# Tuning an antibody Fv against a Rap1a immunity protein domain

The target was a Rap1a immunity protein domain-containing protein from Hyphomicrobiales.

Target sequence: MTRARKLKISSILAGSLVFAIDSTAFADQQFDADKVMKEMDEVQRYTYLAGVIEGLAVARYMKDGKQSAGMNCIYDWFYDDKSTVDTIYAAFRKYGTYPPGSVVDVLAKQKCGE

Starting Fv (VH and VL, each numbered sequentially): VH: QVQLTESGPGLVAPSQSLSITCTVSGFSHGLAQLHWVRQPPGKGLEWLVVIFGLGNKEYNSALKSRLSISKDNSKSQVFLKMNSLQTDDTAMYYCARLGSMNYWGQGTTLTVSS VL: DIELTQSPATLSVTPGDSVSLSCRASQSIGNQLHWYQQKSHESPRLLIKYATQSVSGIPSRFSGSGSGTDFTLSINSVETEDFGMYFCQQSLRPPWTFGGGTKLEIK

This is the structural model for those sequences.
Amino acid sequence: MTRARKLKISSILAGSLVFAIDSTAFADQQFDADKVMKEMDEVQRYTYLAGVIEGLAVARYMKDGKQSAGMNCIYDWFYDDKSTVDTIYAAFRKYGTYPPGSVVDVLAKQKCGE
Amino acid sequence: QVQLTESGPGLVAPSQSLSITCTVSGFSHGLAQLHWVRQPPGKGLEWLVVIFGLGNKEYNSALKSRLSISKDNSKSQVFLKMNSLQTDDTAMYYCARLGSMNYWGQGTTLTVSS
Amino acid sequence: DIELTQSPATLSVTPGDSVSLSCRASQSIGNQLHWYQQKSHESPRLLIKYATQSVSGIPSRFSGSGSGTDFTLSINSVETEDFGMYFCQQSLRPPWTFGGGTKLEIK
Repeated sequence: MTRARKLKISSILAGSLVFAIDSTAFADQQFDADKVMKEMDEVQRYTYLAGVIEGLAVARYMKDGKQSAGMNCIYDWFYDDKSTVDTIYAAFRKYGTYPPGSVVDVLAKQKCGE
Repeated sequence: QVQLTESGPGLVAPSQSLSITCTVSGFSHGLAQLHWVRQPPGKGLEWLVVIFGLGNKEYNSALKSRLSISKDNSKSQVFLKMNSLQTDDTAMYYCARLGSMNYWGQGTTLTVSS
Repeated sequence: DIELTQSPATLSVTPGDSVSLSCRASQSIGNQLHWYQQKSHESPRLLIKYATQSVSGIPSRFSGSGSGTDFTLSINSVETEDFGMYFCQQSLRPPWTFGGGTKLEIK
């Protein structure tokens, strides 16, 4: 019998499917950018970011009617620009109470538009 | 450093099926967006198929009925299958990561001959 | 499907000449055009990305121009190692087609 019954967290990204991470303990515990920085090691953080990027890139491709320009920009931004991971980590530290997928989405849109 | 290595049967009889494997090393994060491209002897490059990191696929429409692509992230491998081989399927077959993060394997030769 | 037409099919030049290779798309592809070099017995190598952008490790004598449907690869002062095949490729829509190629050969 847990407090989780009153806590149901779901995130939905722009009418697309977004995976929500349920809190497993208390109403005051949430998965946020601060948890990514404090509770994951470097390999876990990078793997998490790559998953977010894959989702954002494919969602952009589908939104754009299977035109690849926006998707290509997002892939290049994350995989080709060596400064991007540090930029994301800095944003996670600054916006620690925000959902990390939302922080990455904002940064990707700043780089690659809508 | 990223390496892509193709392996295949080399020589196959007409009407048989091709199965070739791309093994990826040097990535710290699973298989992201891999393409197959072929080149008949003395001729140009023909794009065949892509598989995305989340498993979505796009095919060359002229070859779609004969092609399938799949992957096994735990082995870092991507598989291309082609049915109903004919002599004009004789080519060098490359796996590649296209775009700004651009890597090509050395290729594997397929000869379709009676 | 988006077709890419490369011209000329063959360019015969003397080392030191400057040349331009053409790629024309059957519909507008914005800047989603990339140039590759392929030397004999080698895999393709990316030269120019997104029509005009330089690629790390590629000599500065290679440059790209154009957008939309008309694209040009320029080689300023061709060197002996530049002879081989050149392909354009579009990345706007699947299938992500290649052009037929231009062979650059010694005159």

All structures and binding effects here were computed, and none was checked by experiment.

## Step 1

Mutating N to D at VH position 102 and R to F at VL position 93 raised predicted affinity, and this design became the template, the base for further mutations. In CDR-L3, R93 had hydrogen-bonded to the target's G65 backbone, whereas F93 lay against its K66 and Q67, whose methylene groups can support a ring. VH D102 sat near the like-charged target D80, which hardly explained a gain.

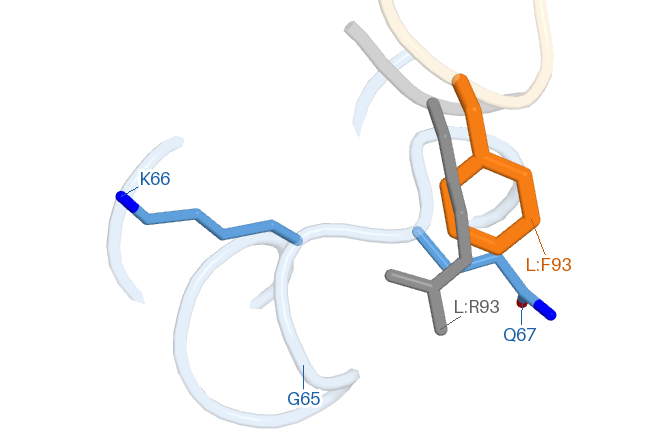
VL R to F at position 93 beside target G65, K66 and Q67, with the old side chain gray, the new orange and the target blue. Dashes in these pictures mark polar contacts in a single prediction; the text goes by what most predictions agree on, which may be fewer bonds.

## Step 2

Q to M at VH position 33, with W to Y at VL position 96, gave a better predicted binder and a new template. VH Q33 had hydrogen-bonded to target N72 and touched Y75. M33 instead nestled against M71 and Y75, a plausible hydrophobic match. VL Y96 hydrogen-bonded to target S68, which W96 had only grazed in the previous template.

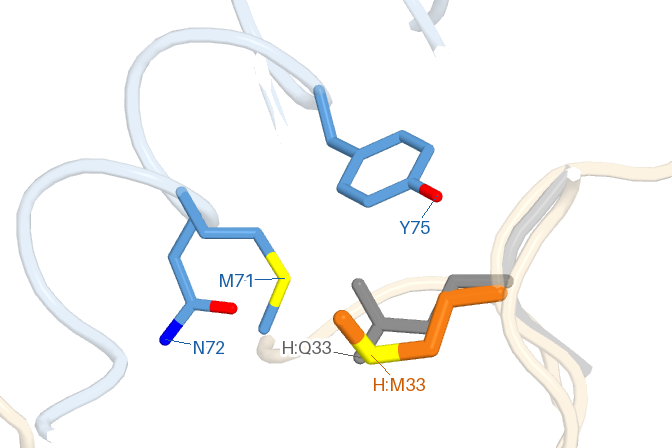
VH Q to M at position 33, with target M71, N72 and Y75.

## Step 3

With L to P at position 98 and G to P at position 99, both in VH, predicted affinity was lower, so the template stayed. L98 had rested on target Y75 and Y79, but neither proline held a contact. Adjacent prolines may also have overconstrained CDR-H3.

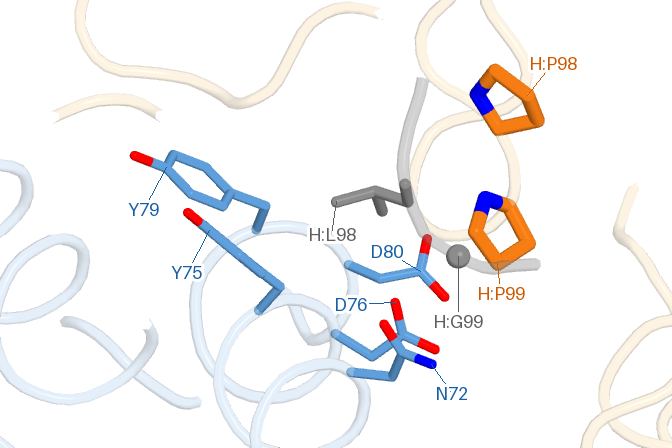
VH L to P at position 98 and G to P at position 99, with target Y75 and Y79.

## Step 4

F to K at position 52 and G to F at position 53, both in VH, made a far poorer predicted binder, which was discarded. F52 had spanned target V58, Y61 and M71, while K52 kept only M71, probably a poor setting for a charge. F53 met target E54 but lacked the glycine's backbone hydrogen bond to Y75.

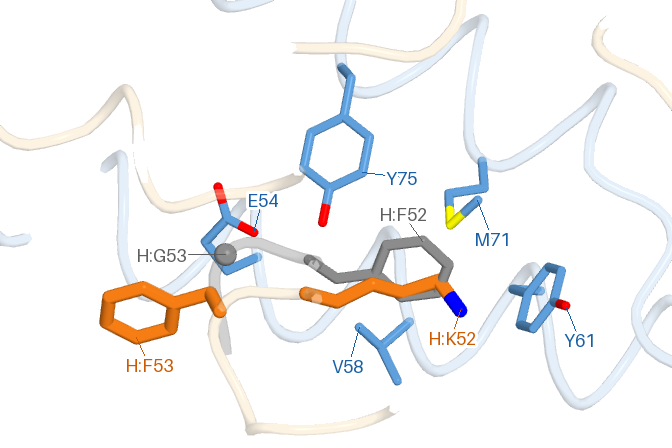
VH F to K at position 52 and G to F at position 53, with target E54, V58, Y61, M71 and Y75.

## Step 5

VH received A to P at position 32, L to I at position 34 and L to G at position 54, and VL received P to F at position 94. Predicted affinity was higher, and all four entered the template. VL F94 packed against target Y61, an aromatic pairing where proline had scarcely reached. In VH, P32 kept target Y79 but lost Y75, I34 stayed out of contact, and G54 largely released target E54. VH R97 also gained a salt bridge to target D80. No single mutation could be credited.

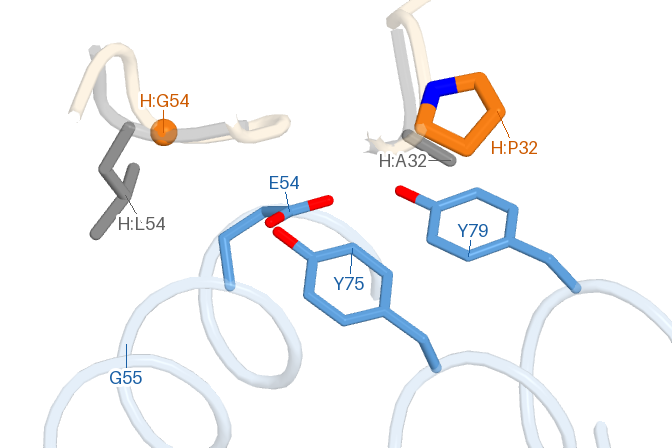
VH A to P at position 32 and L to G at position 54, with target E54, Y75 and Y79.

## Step 6

This step combined H to I at position 29, P to I at position 32 and N to I at position 56 in VH with F to L at VL position 93. It was a poorer predicted binder and was dropped. VH I29 lost the histidine's contacts with target V43 and Y46, and I56 loosened from V58. VH I32 and VL L93 kept target Y79 and Q67, respectively. Added hydrophobicity thus brought no closer fit.

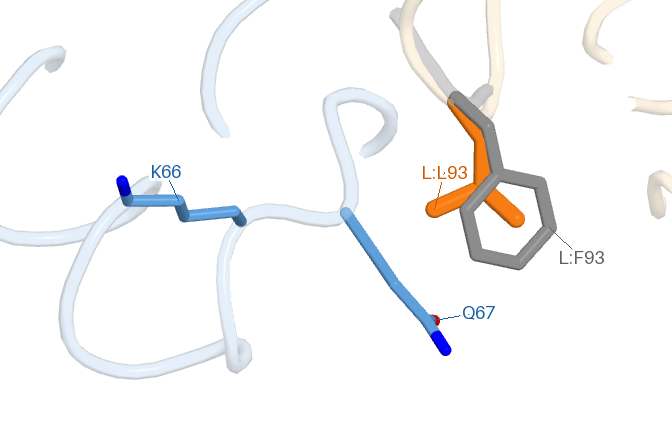
VL F to L at position 93, with target K66 and Q67.

## Step 7

Predicted affinity fell after P to W at position 32 and F to V at position 52 in VH, and neither was kept. W32 merely retained target Y79. V52 lost the ring's contacts with target Y61 and M71, presumably because valine was too short.

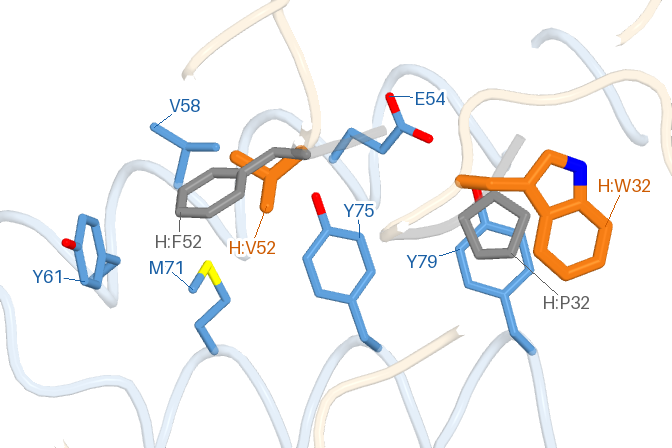
VH P to W at position 32 and F to V at position 52, with target Y61, M71 and Y79.

## Step 8

F to W at position 52 and E to W at position 58 in VH accompanied S to L at position 91 and Y to S at position 96 in VL. Predicted affinity was much lower, and the template stood. VH W52 still covered target Y61 and M71, and VL L91 kept its backbone hydrogen bonds. However, VH W58 lost the glutamate's hydrogen bond to target Y61, and VL S96 lost the tyrosine's bonds to S68 and N72. Crowding by the larger residues may have contributed.

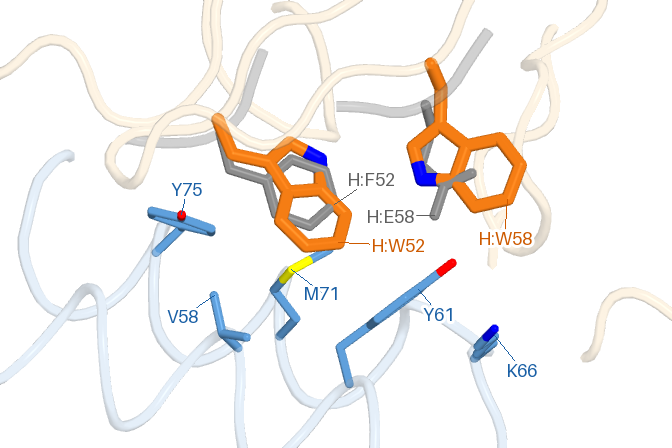
VH F to W at position 52 and E to W at position 58, with target Y61, K66 and M71.

## Step 9

In VL, L to I at position 92 and Y to I at position 96 left predicted affinity about the same and were not adopted. I92 preserved contacts with target Q67 and A69, plus backbone hydrogen bonds with S68. I96 made no lasting contact, suggesting that the tyrosine's hydrogen bonds were dispensable, perhaps because VL S91 gained one to target N72.

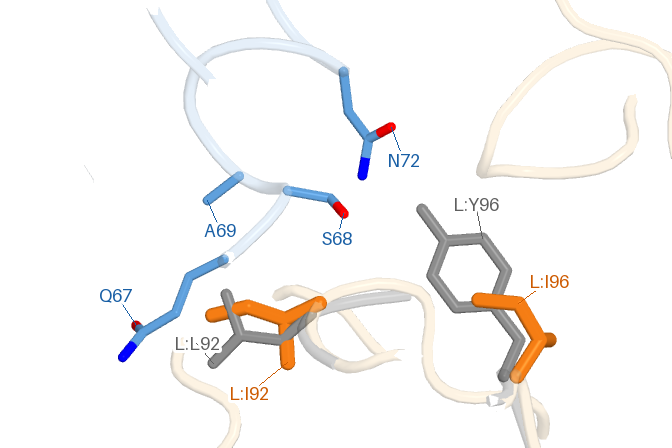
VL L to I at position 92 and Y to I at position 96, with target Q67, S68, A69 and N72.

## Step 10

H to S at position 29 and G to Y at position 54 in VH yielded a comparable predicted binder, so the template remained. S29 largely withdrew from target V43 and Y46, while Y54 reached V58. The two effects may have cancelled, or both may have been small.

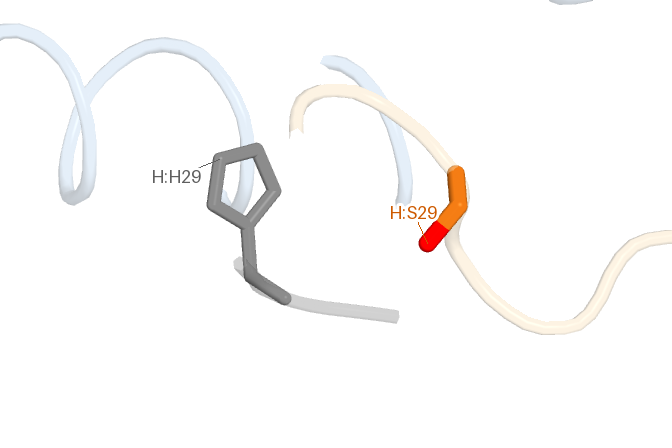
VH H to S at position 29, with the old binder overlaid on the new pose and no target residue near enough to draw.

## Step 11

Combining F to Y at position 94 with Y to I at position 96 in VL barely moved predicted affinity, and the pair was set aside. Y94 lay against target Y61 as phenylalanine had, apparently accommodating the added hydroxyl. I96 again gave up the bonds to target S68 and N72.

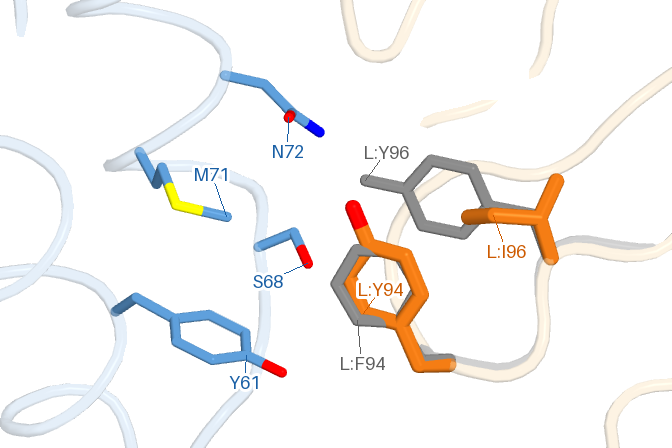
VL F to Y at position 94 and Y to I at position 96, with target Y61, S68 and N72.

## Step 12

After G to T at VH position 54 and Y to F at VL position 96, predicted affinity was similar and the template was retained. VH T54 added contacts with target E54 and V58, while VH N56 left V58. VL F96, lacking a hydroxyl, leaned on target S68 without hydrogen bonding.

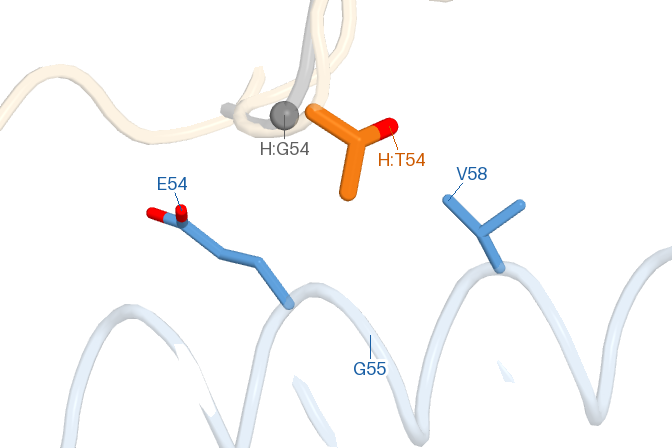
VH G to T at position 54, with target E54 and V58.

## Step 13

G to Y at VH position 53 and F to P at VL position 93 made little predicted difference and were not carried forward. VH Y53 traded a backbone hydrogen bond to target Y75 for contacts with A50 and E54, while VL P93 only brushed Q67. A ring therefore fitted at VH 53, pointing to K52 as the likelier problem in step 4.

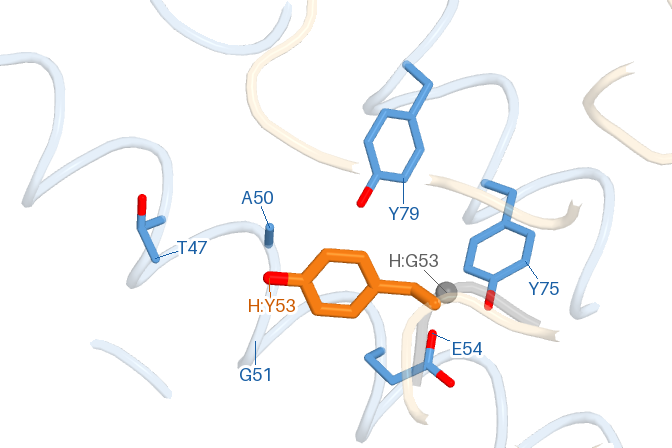
VH G to Y at position 53, with target A50, E54 and Y75.

## Step 14

F to L at position 52 and L to Q at position 98 in VH joined S to Y at position 91 and F to H at position 94 in VL. This much poorer predicted binder was rejected. VH L52, VH Q98 and VL H94, each smaller or more polar than before, only skimmed the target surface formed by Y61, M71 and Y75. VL Y91 kept a backbone hydrogen bond to target N72 but lost the one to S68.

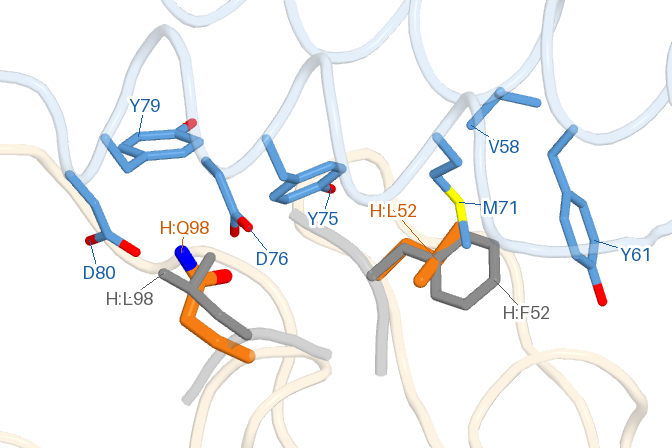
VH F to L at position 52 and L to Q at position 98, with target Y61, M71 and Y75.

## Step 15

The mutations were F to N at position 27 and F to L at position 52 in VH, and Y to M at position 50 and Y to G at position 96 in VL. Predicted affinity was lower, and the template held. VH L52 kept target M71 but lost Y61. VL M50 forfeited the tyrosine's packing against target N72 and D76 and its hydrogen bond to D76. VL G96 and VH N27 made no stable contact, though VH F27 had been marginal already.

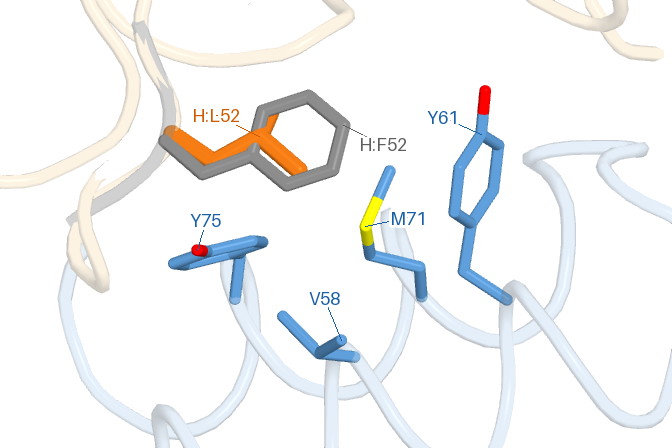
VH F to L at position 52, with target V58, Y61, M71 and Y75.

## What the predictions favor

The best design, reached in step 5, combined the mutations of steps 1, 2 and 5. It was a far better predicted binder than the start, with a confidently modeled interface.

Final sequences: VH: QVQLTESGPGLVAPSQSLSITCTVSGFSHGLPMIHWVRQPPGKGLEWLVVIFGGGNKEYNSALKSRLSISKDNSKSQVFLKMNSLQTDDTAMYYCARLGSMDYWGQGTTLTVSS VL: DIELTQSPATLSVTPGDSVSLSCRASQSIGNQLHWYQQKSHESPRLLIKYATQSVSGIPSRFSGSGSGTDFTLSINSVETEDFGMYFCQQSLFFPYTFGGGTKLEIK

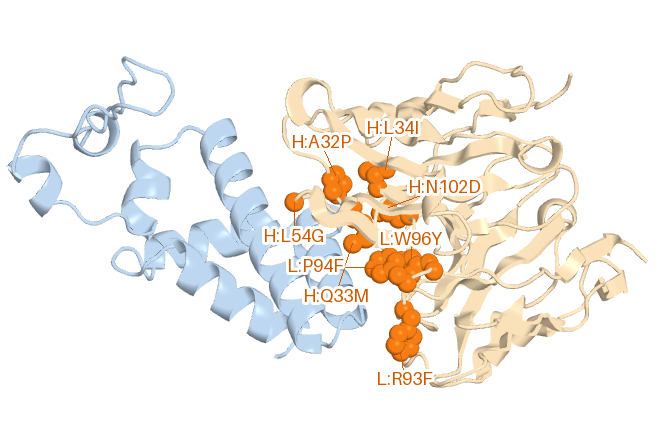
The final complex, with the target pale blue, the Fv pale orange and side chains that differ from the start as orange spheres.

The predictions favor hydrophobic cover for target Y61, M71 and Y75, supplied by phenylalanine at VH 52, methionine at VH 33, leucine at VH 98 and phenylalanine or tyrosine at VL 94. Around this core, they favor polar partners: VH E58 for target Y61, VL Y50 for D76, VH R97 and VL K49 for D80, and the backbone of VL 91 and 92 for S68 and N72.

VH 53 and 54 accepted larger residues, and VL 96 accepted tyrosine, phenylalanine or isoleucine. The models argue against replacing VH F52, L98 or P32, enlarging VL S91, or shrinking VL 96 to serine or glycine. Every design with such a change had lower predicted affinity, although each also carried other mutations, so the individual costs remain uncertain.